# Interface mutations in a minibinder designed against Priestia Ankryin

Target sequence, Ankryin from Priestia: MIKHEELLSHIEKHVGEIDGSLGEIVPGSDVTVNLHIIKPTEKRECTTLVTTGMSDLPMKGESVDDELQFAELMICLPSTWPITKEELVKPENYWPLGFLRQTAHLPHLFEGWIDEGVIIPNEEPPIPFARNTELSSLLVMRPEKEGLRVFEKNGRMVNFYQLVPLYEDERKLAMKKGSQTLIHKLKKQVDTPHVLDIERKNTAKPFWKIG

Starting sequence of the 66-residue minibinder: MTAEELLEKAFKLFNEAGRIFRFIHVILEVLGDYSDEEIKELNEAKNSNLEEGKKTFKEYLEKINQ

In the starting model, binder helix 1 lay across a target helix bearing Tyr94, Gly98, Arg101 and Gln102, and also reached target Leu22, Glu24 to Gly28, Phe110 and Glu123. Binder helix 2 met the target near Val26 and at Leu109 to Glu111.

All structures and binding effects described here were computed rather than measured. Each variant was compared with its parent sequence, the best design up to that point.

## 1. N43L

The N43L variant was predicted to bind worse than the parent sequence and was set aside. Binder Asn43, in helix 2, had rested against target Val26. Leucine would ordinarily suit a valine neighbour, but the variant could not be placed reliably on the target, and the contacts did not explain the decline.

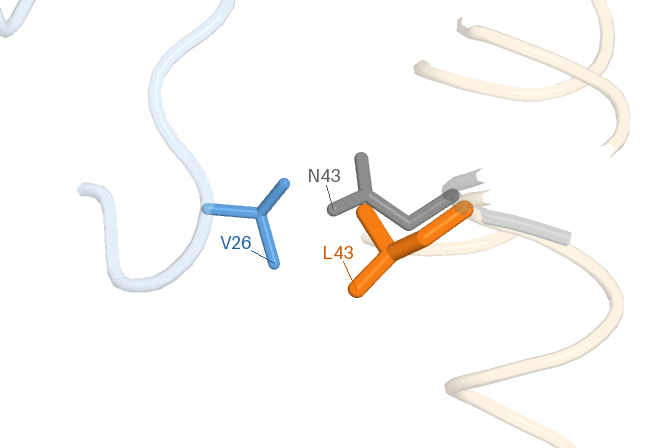
N43L beside target Val26, with the old side chain in gray, the new one in orange and the target in blue. Here and below, any dashes link polar atoms that lie close in one sampled model; the text follows the consensus of the predictions, so the two can differ.

## 2. R22A, L50E and F57V

The predicted effect of R22A, L50E and F57V was to reduce binding greatly, and none was kept. Binder Arg22 had lain along target Gly98, Phe99 and Gln102, hydrogen-bonding to the last. In binder helix 2, Leu50 had met target Leu109, and Phe57 had met target Phe110 and Glu111. No dependable complex emerged. Loss of nonpolar surface on both helices was a plausible cause, although the mutations could not be separated.

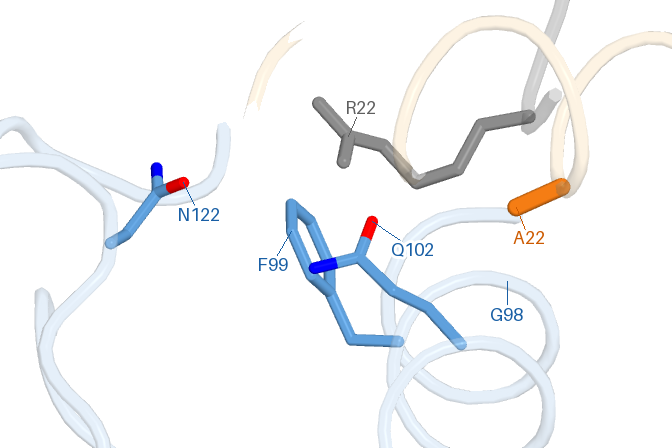
R22A with target Gly98, Phe99, Gln102 and Asn122.

## 3. I24V

The I24V variant showed essentially unchanged predicted binding, so the parent sequence stood. Valine is one carbon smaller than isoleucine but still reached target Val26 from helix 1. Elsewhere, binder His25 lost its hydrogen bond to target Arg101, and binder Leu50 and Phe57 parted from target Leu109 and Phe110, respectively. These interactions therefore seemed dispensable in this background.

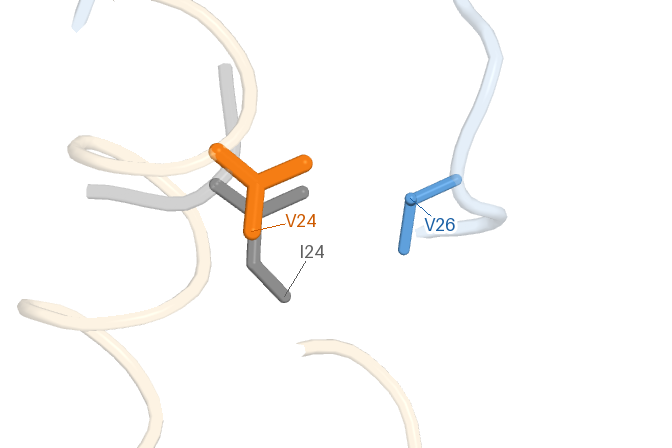
I24V next to target Val26.

## 4. L61Q

L61Q was evaluated for its effect on binding, and the prediction was neutral. Binder Leu61, late in helix 2, had touched target Glu111, whereas glutamine found no lasting partner. A leucine beside a charged loop residue probably had little to contribute. The mutation was not carried forward.

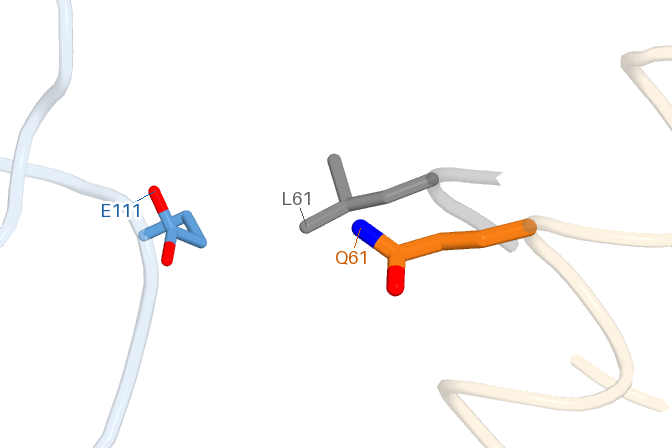
L61Q near target Glu111.

## 5. R22H

Against the target, the R22H variant was predicted to perform on par with the parent sequence, which was retained. Binder His22 gave up arginine's contacts with target Phe99 and Gln102, but leaned on target Tyr94 and Gly98 and hydrogen-bonded to the Gly98 backbone. Binder Phe11 gained target Glu123 and Glu124, while binder His25 and Glu29 lost their polar links to target Arg101. Gains and losses may have roughly cancelled.

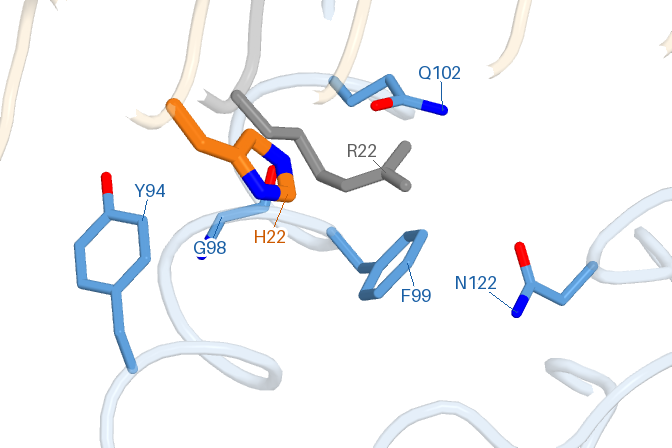
R22H among target Tyr94, Gly98, Phe99, Gln102 and Asn122.

## 6. R19F, V30M and L50Y

What R19F, V30M and L50Y did to predicted binding was reduce it, and they were dropped. Binder Arg19 had formed a salt bridge with target Glu123, which phenylalanine cannot do. Binder Val30, in the loop, had nestled against target Leu88, Val89 and Tyr94, and binder Leu50 against target Leu109. The variant's placement was uncertain, leaving both the lost charge pair and crowding by larger side chains as possible causes.

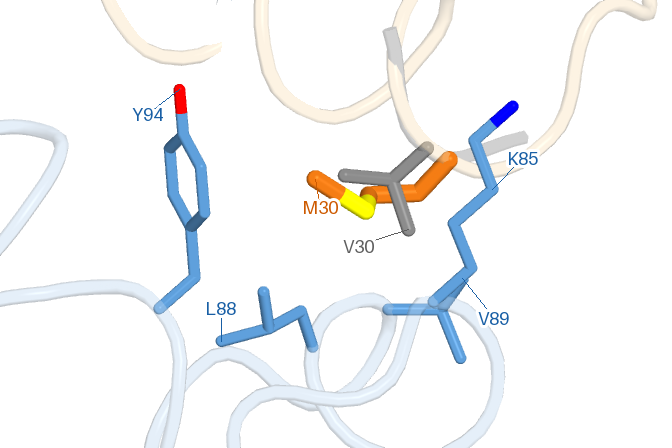
V30M with target Lys85, Leu88, Val89 and Tyr94.

## 7. E29T

The E29T variant showed greatly reduced predicted binding and was discarded. Binder Glu29, at the end of helix 1, had touched target Leu22 and paired with target Arg101. With threonine, no reliable arrangement was found. Threonine is uncharged, shorter and less suited to helices, any of which could have mattered. The salt bridge alone was an incomplete explanation, since R22H had lost it without a net penalty.

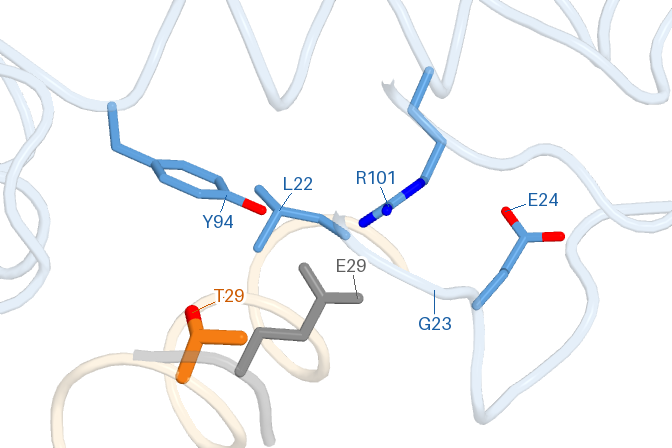
E29T laid onto the parent's pose, with target Leu22, Gly23, Glu24, Tyr94 and Arg101.

## 8. R22I, H25E and E29F

R22I, H25E and E29F were evaluated together, and the prediction was strongly unfavorable. In the parent sequence, binder Arg22 had hydrogen-bonded to target Gln102, binder His25 to target Arg101 and the target Val26 backbone, and binder Glu29 had paired with that same arginine. Recasting this polar face of helix 1 may have left target groups without partners, but no trustworthy complex was available to show it. None was adopted.

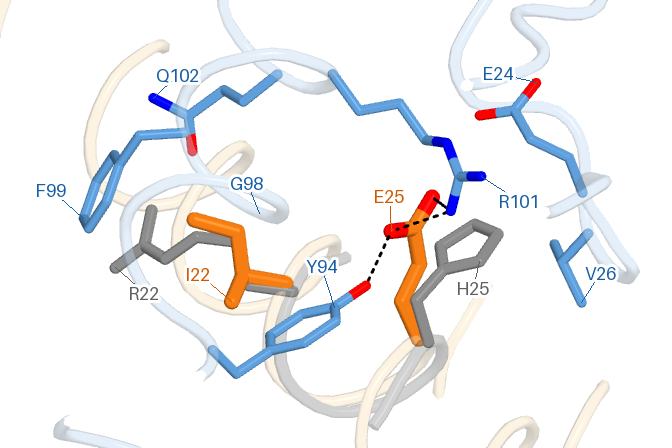
H25E and R22I with target Glu24, Val26, Tyr94, Gly98, Arg101 and Gln102.

## 9. R22K

The R22K variant was predicted to perform worse than the parent sequence and was not kept. Its position on the target was unresolved. Lysine preserves charge but lacks the flat guanidinium group of binder Arg22, which had hydrogen-bonded to target Gln102. Because histidine had been tolerated, a planar hydrogen-bonding group probably mattered more here than positive charge.

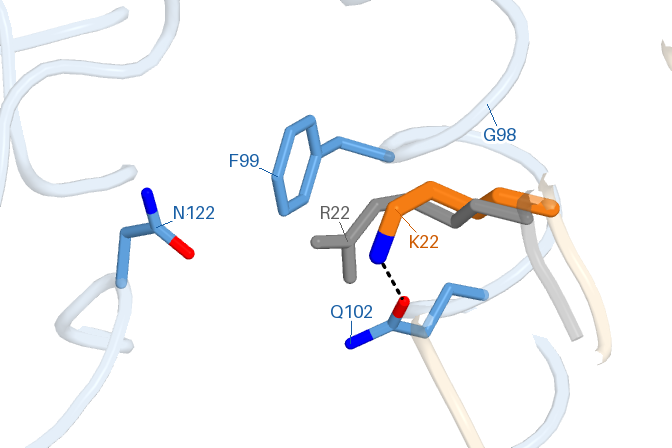
R22K beside target Gly98, Phe99, Gln102 and Asn122.

## 10. H25S

The computed effect of H25S was to improve binding greatly, and this variant became the parent sequence. Binder His25, in helix 1, had sat against target Glu24 and Arg101, hydrogen-bonding to that arginine and to the target Val26 backbone. Serine engaged target Arg101 through both its hydroxyl and its backbone. Binder Val26 now reached target Leu97, and binder Ile27 reached target Val89 and Tyr94.

The smaller residue may have let helix 1 settle closer to the target helix. Any such benefit apparently outweighed the losses, which included the salt bridge from binder Glu29 to target Arg101 and the close contact of binder Leu28 with target Ile25.

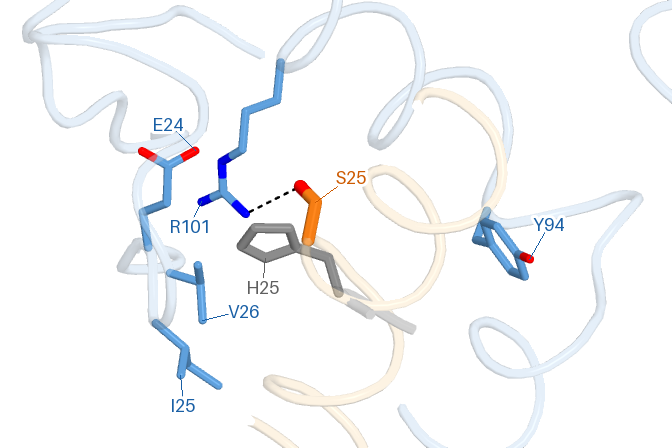
H25S with target Glu24, Ile25, Val26, Tyr94 and Arg101.

## 11. R22T, I39V and K54L

The variant carrying R22T, I39V and K54L showed much weaker predicted binding and was rejected. Threonine lacks the reach with which binder Arg22 had spanned target Gly98, Phe99 and Gln102. In binder helix 2, Ile39 had rested on target Ile25, while Lys54 had only grazed target Leu109. Shortening the contacting side chains may have loosened the fit, although no convincing complex was obtained and no mutation was isolated.

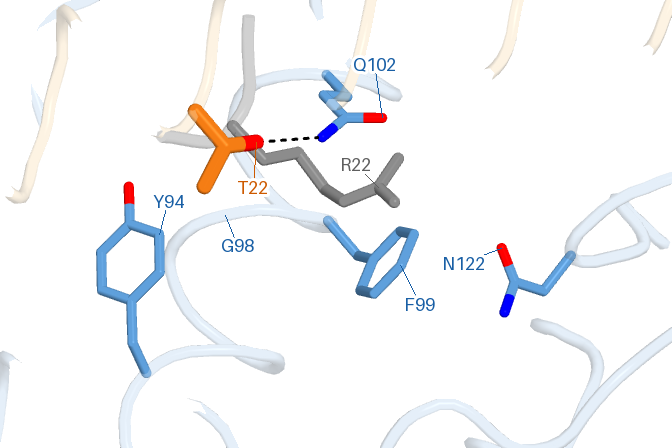
R22T near target Tyr94, Gly98, Phe99, Gln102 and Asn122.

## 12. F23K

F23K was assessed for its effect on binding, and the prediction was strongly unfavorable. Binder Phe23, in helix 1, had merely brushed target Tyr94, and lysine made no persistent contact. However, binder Asn15 lost its hydrogen bond to target Glu123, binder Arg22 its packing against target Gln102, and binder Ser25 its backbone bond to target Arg101. Binder Phe21 and Leu28 gained contacts along target Glu24 to Val26. The ring may thus have supported the binder's fold or the seating of its helix. Phe23 was retained.

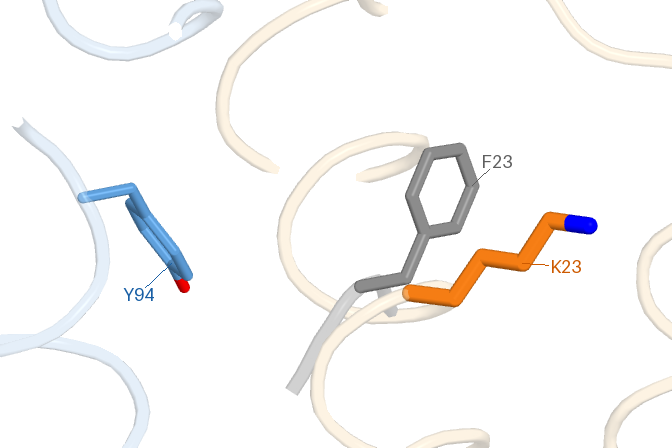
F23K beside target Tyr94.

## 13. F14L, R22M and L28E

The variant with F14L, R22M and L28E was predicted to perform far worse than the parent sequence, which stayed in place. Binder Phe14 had lain against target Phe110, and binder Leu28 had only skimmed target Ile25. These helix 1 mutations removed an aromatic ring, put a charge near a nonpolar residue and took away the group that bonded binder Arg22 to target Gln102. Any of these could have contributed, and the new contacts could not be established.

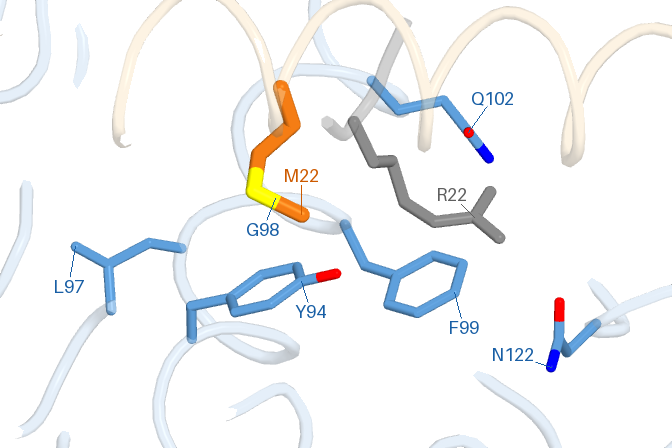
R22M with target Tyr94, Leu97, Gly98, Phe99, Gln102 and Asn122.

## 14. F14V, N15K and K46Y

The modelled effect of F14V, N15K and K46Y was to reduce binding sharply, and they were not adopted. Binder Val14 still touched target Phe110, and binder Lys15 replaced a hydrogen bond to target Glu123 with a salt bridge. In helix 2, binder Tyr46 bonded to the backbone of target Gly28, where lysine had bonded to that of Pro27. These reasonable contacts did not explain the decline, although the loss of a hydrogen bond from binder Ser25 to target Arg101 may have played a part.

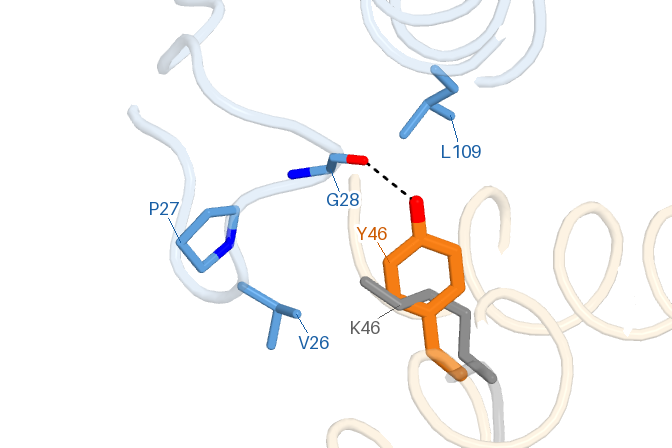
K46Y with target Val26, Pro27, Gly28 and Leu109.

## 15. V26A, L28G and E29D

The variant combining V26A, L28G and E29D showed greatly improved predicted binding and became the parent sequence. Binder Val26 had contacted target Tyr94 and Leu97; alanine kept the tyrosine contact and added a backbone hydrogen bond to it. Binder Gly28, like the leucine before it, scarcely reached target Ile25. Binder Glu29 had rested on target Leu22 and Ile25, whereas aspartate kept Leu22, hydrogen-bonded to target Tyr94 and restored the salt bridge with target Arg101.

The backbone of binder Ser25 also switched partners, from target Arg101 to Tyr94. Smaller side chains at the end of helix 1 may have allowed a closer polar fit, but no single mutation could be credited.

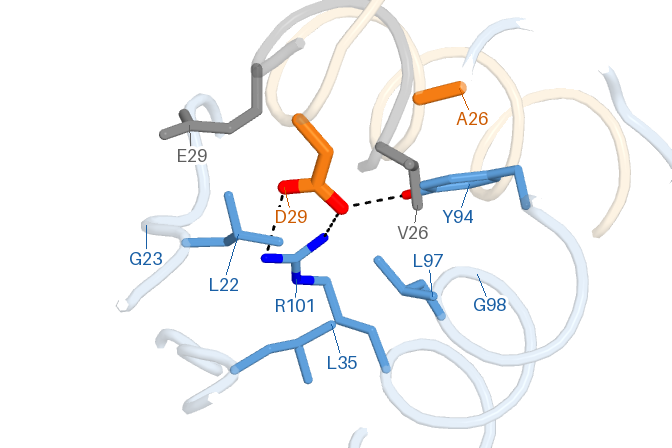
E29D and V26A with target Leu22, Leu35, Tyr94, Leu97 and Arg101.

## 16. R22Y, A26G and V30M

R22Y, A26G and V30M were evaluated jointly, and the prediction was strongly unfavorable. Binder Arg22 had covered target Gly98, Phe99 and Gln102, binder Ala26 had met target Tyr94, and binder Val30 had fitted against target Lys85, Leu88 and Val89. The variant had no well-defined place on the target. Tyrosine and methionine may have fitted poorly, or glycine may have loosened the helix. None was carried forward.

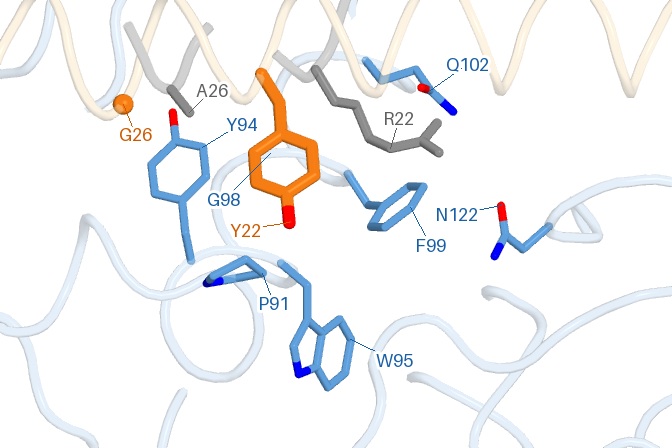
R22Y and A26G with target Pro91, Tyr94, Trp95, Gly98 and Gln102.

## Final design

The best design was variant 15, which carried H25S, V26A, L28G and E29D. It was predicted to bind far better than the starting design, and its interface was modelled with confidence.

Final sequence: MTAEELLEKAFKLFNEAGRIFRFISAIGDVLGDYSDEEIKELNEAKNSNLEEGKKTFKEYLEKINQ

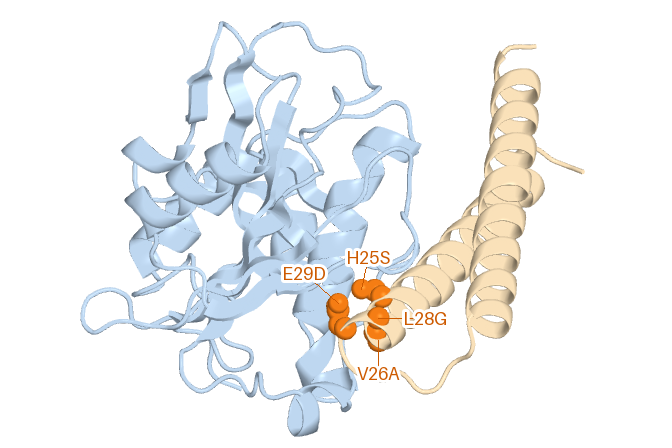
The whole final complex, with the target in pale blue, the binder in pale orange and the side chains that differ from the start as orange spheres.

## What the predictions favored

The predictions favored small binder residues facing target Tyr94 and Arg101: a hydrogen-bonding serine at 25 and, as a group, alanine at 26, glycine at 28 and aspartate at 29. At binder position 22 they favored a planar hydrogen-bonding side chain, arginine or histidine, over target Gly98.

Around this centre, the final model placed binder Phe14 on target Phe110, binder Phe21 by target His105, binder Val30 on target Leu88 and Val89, and binder Leu50 on target Leu109. Binder Asn15 and Arg19 supplied polar partners for the loop bearing target Glu123. None of these positions was varied alone, so their preferences remained tentative.

The predictions disfavored lysine at binder position 22, threonine at 29, leucine at 43, and lysine in place of Phe23, even though that ring hardly met the target. Every combination that replaced Phe14 or Arg22, or introduced Met30, also lowered predicted binding.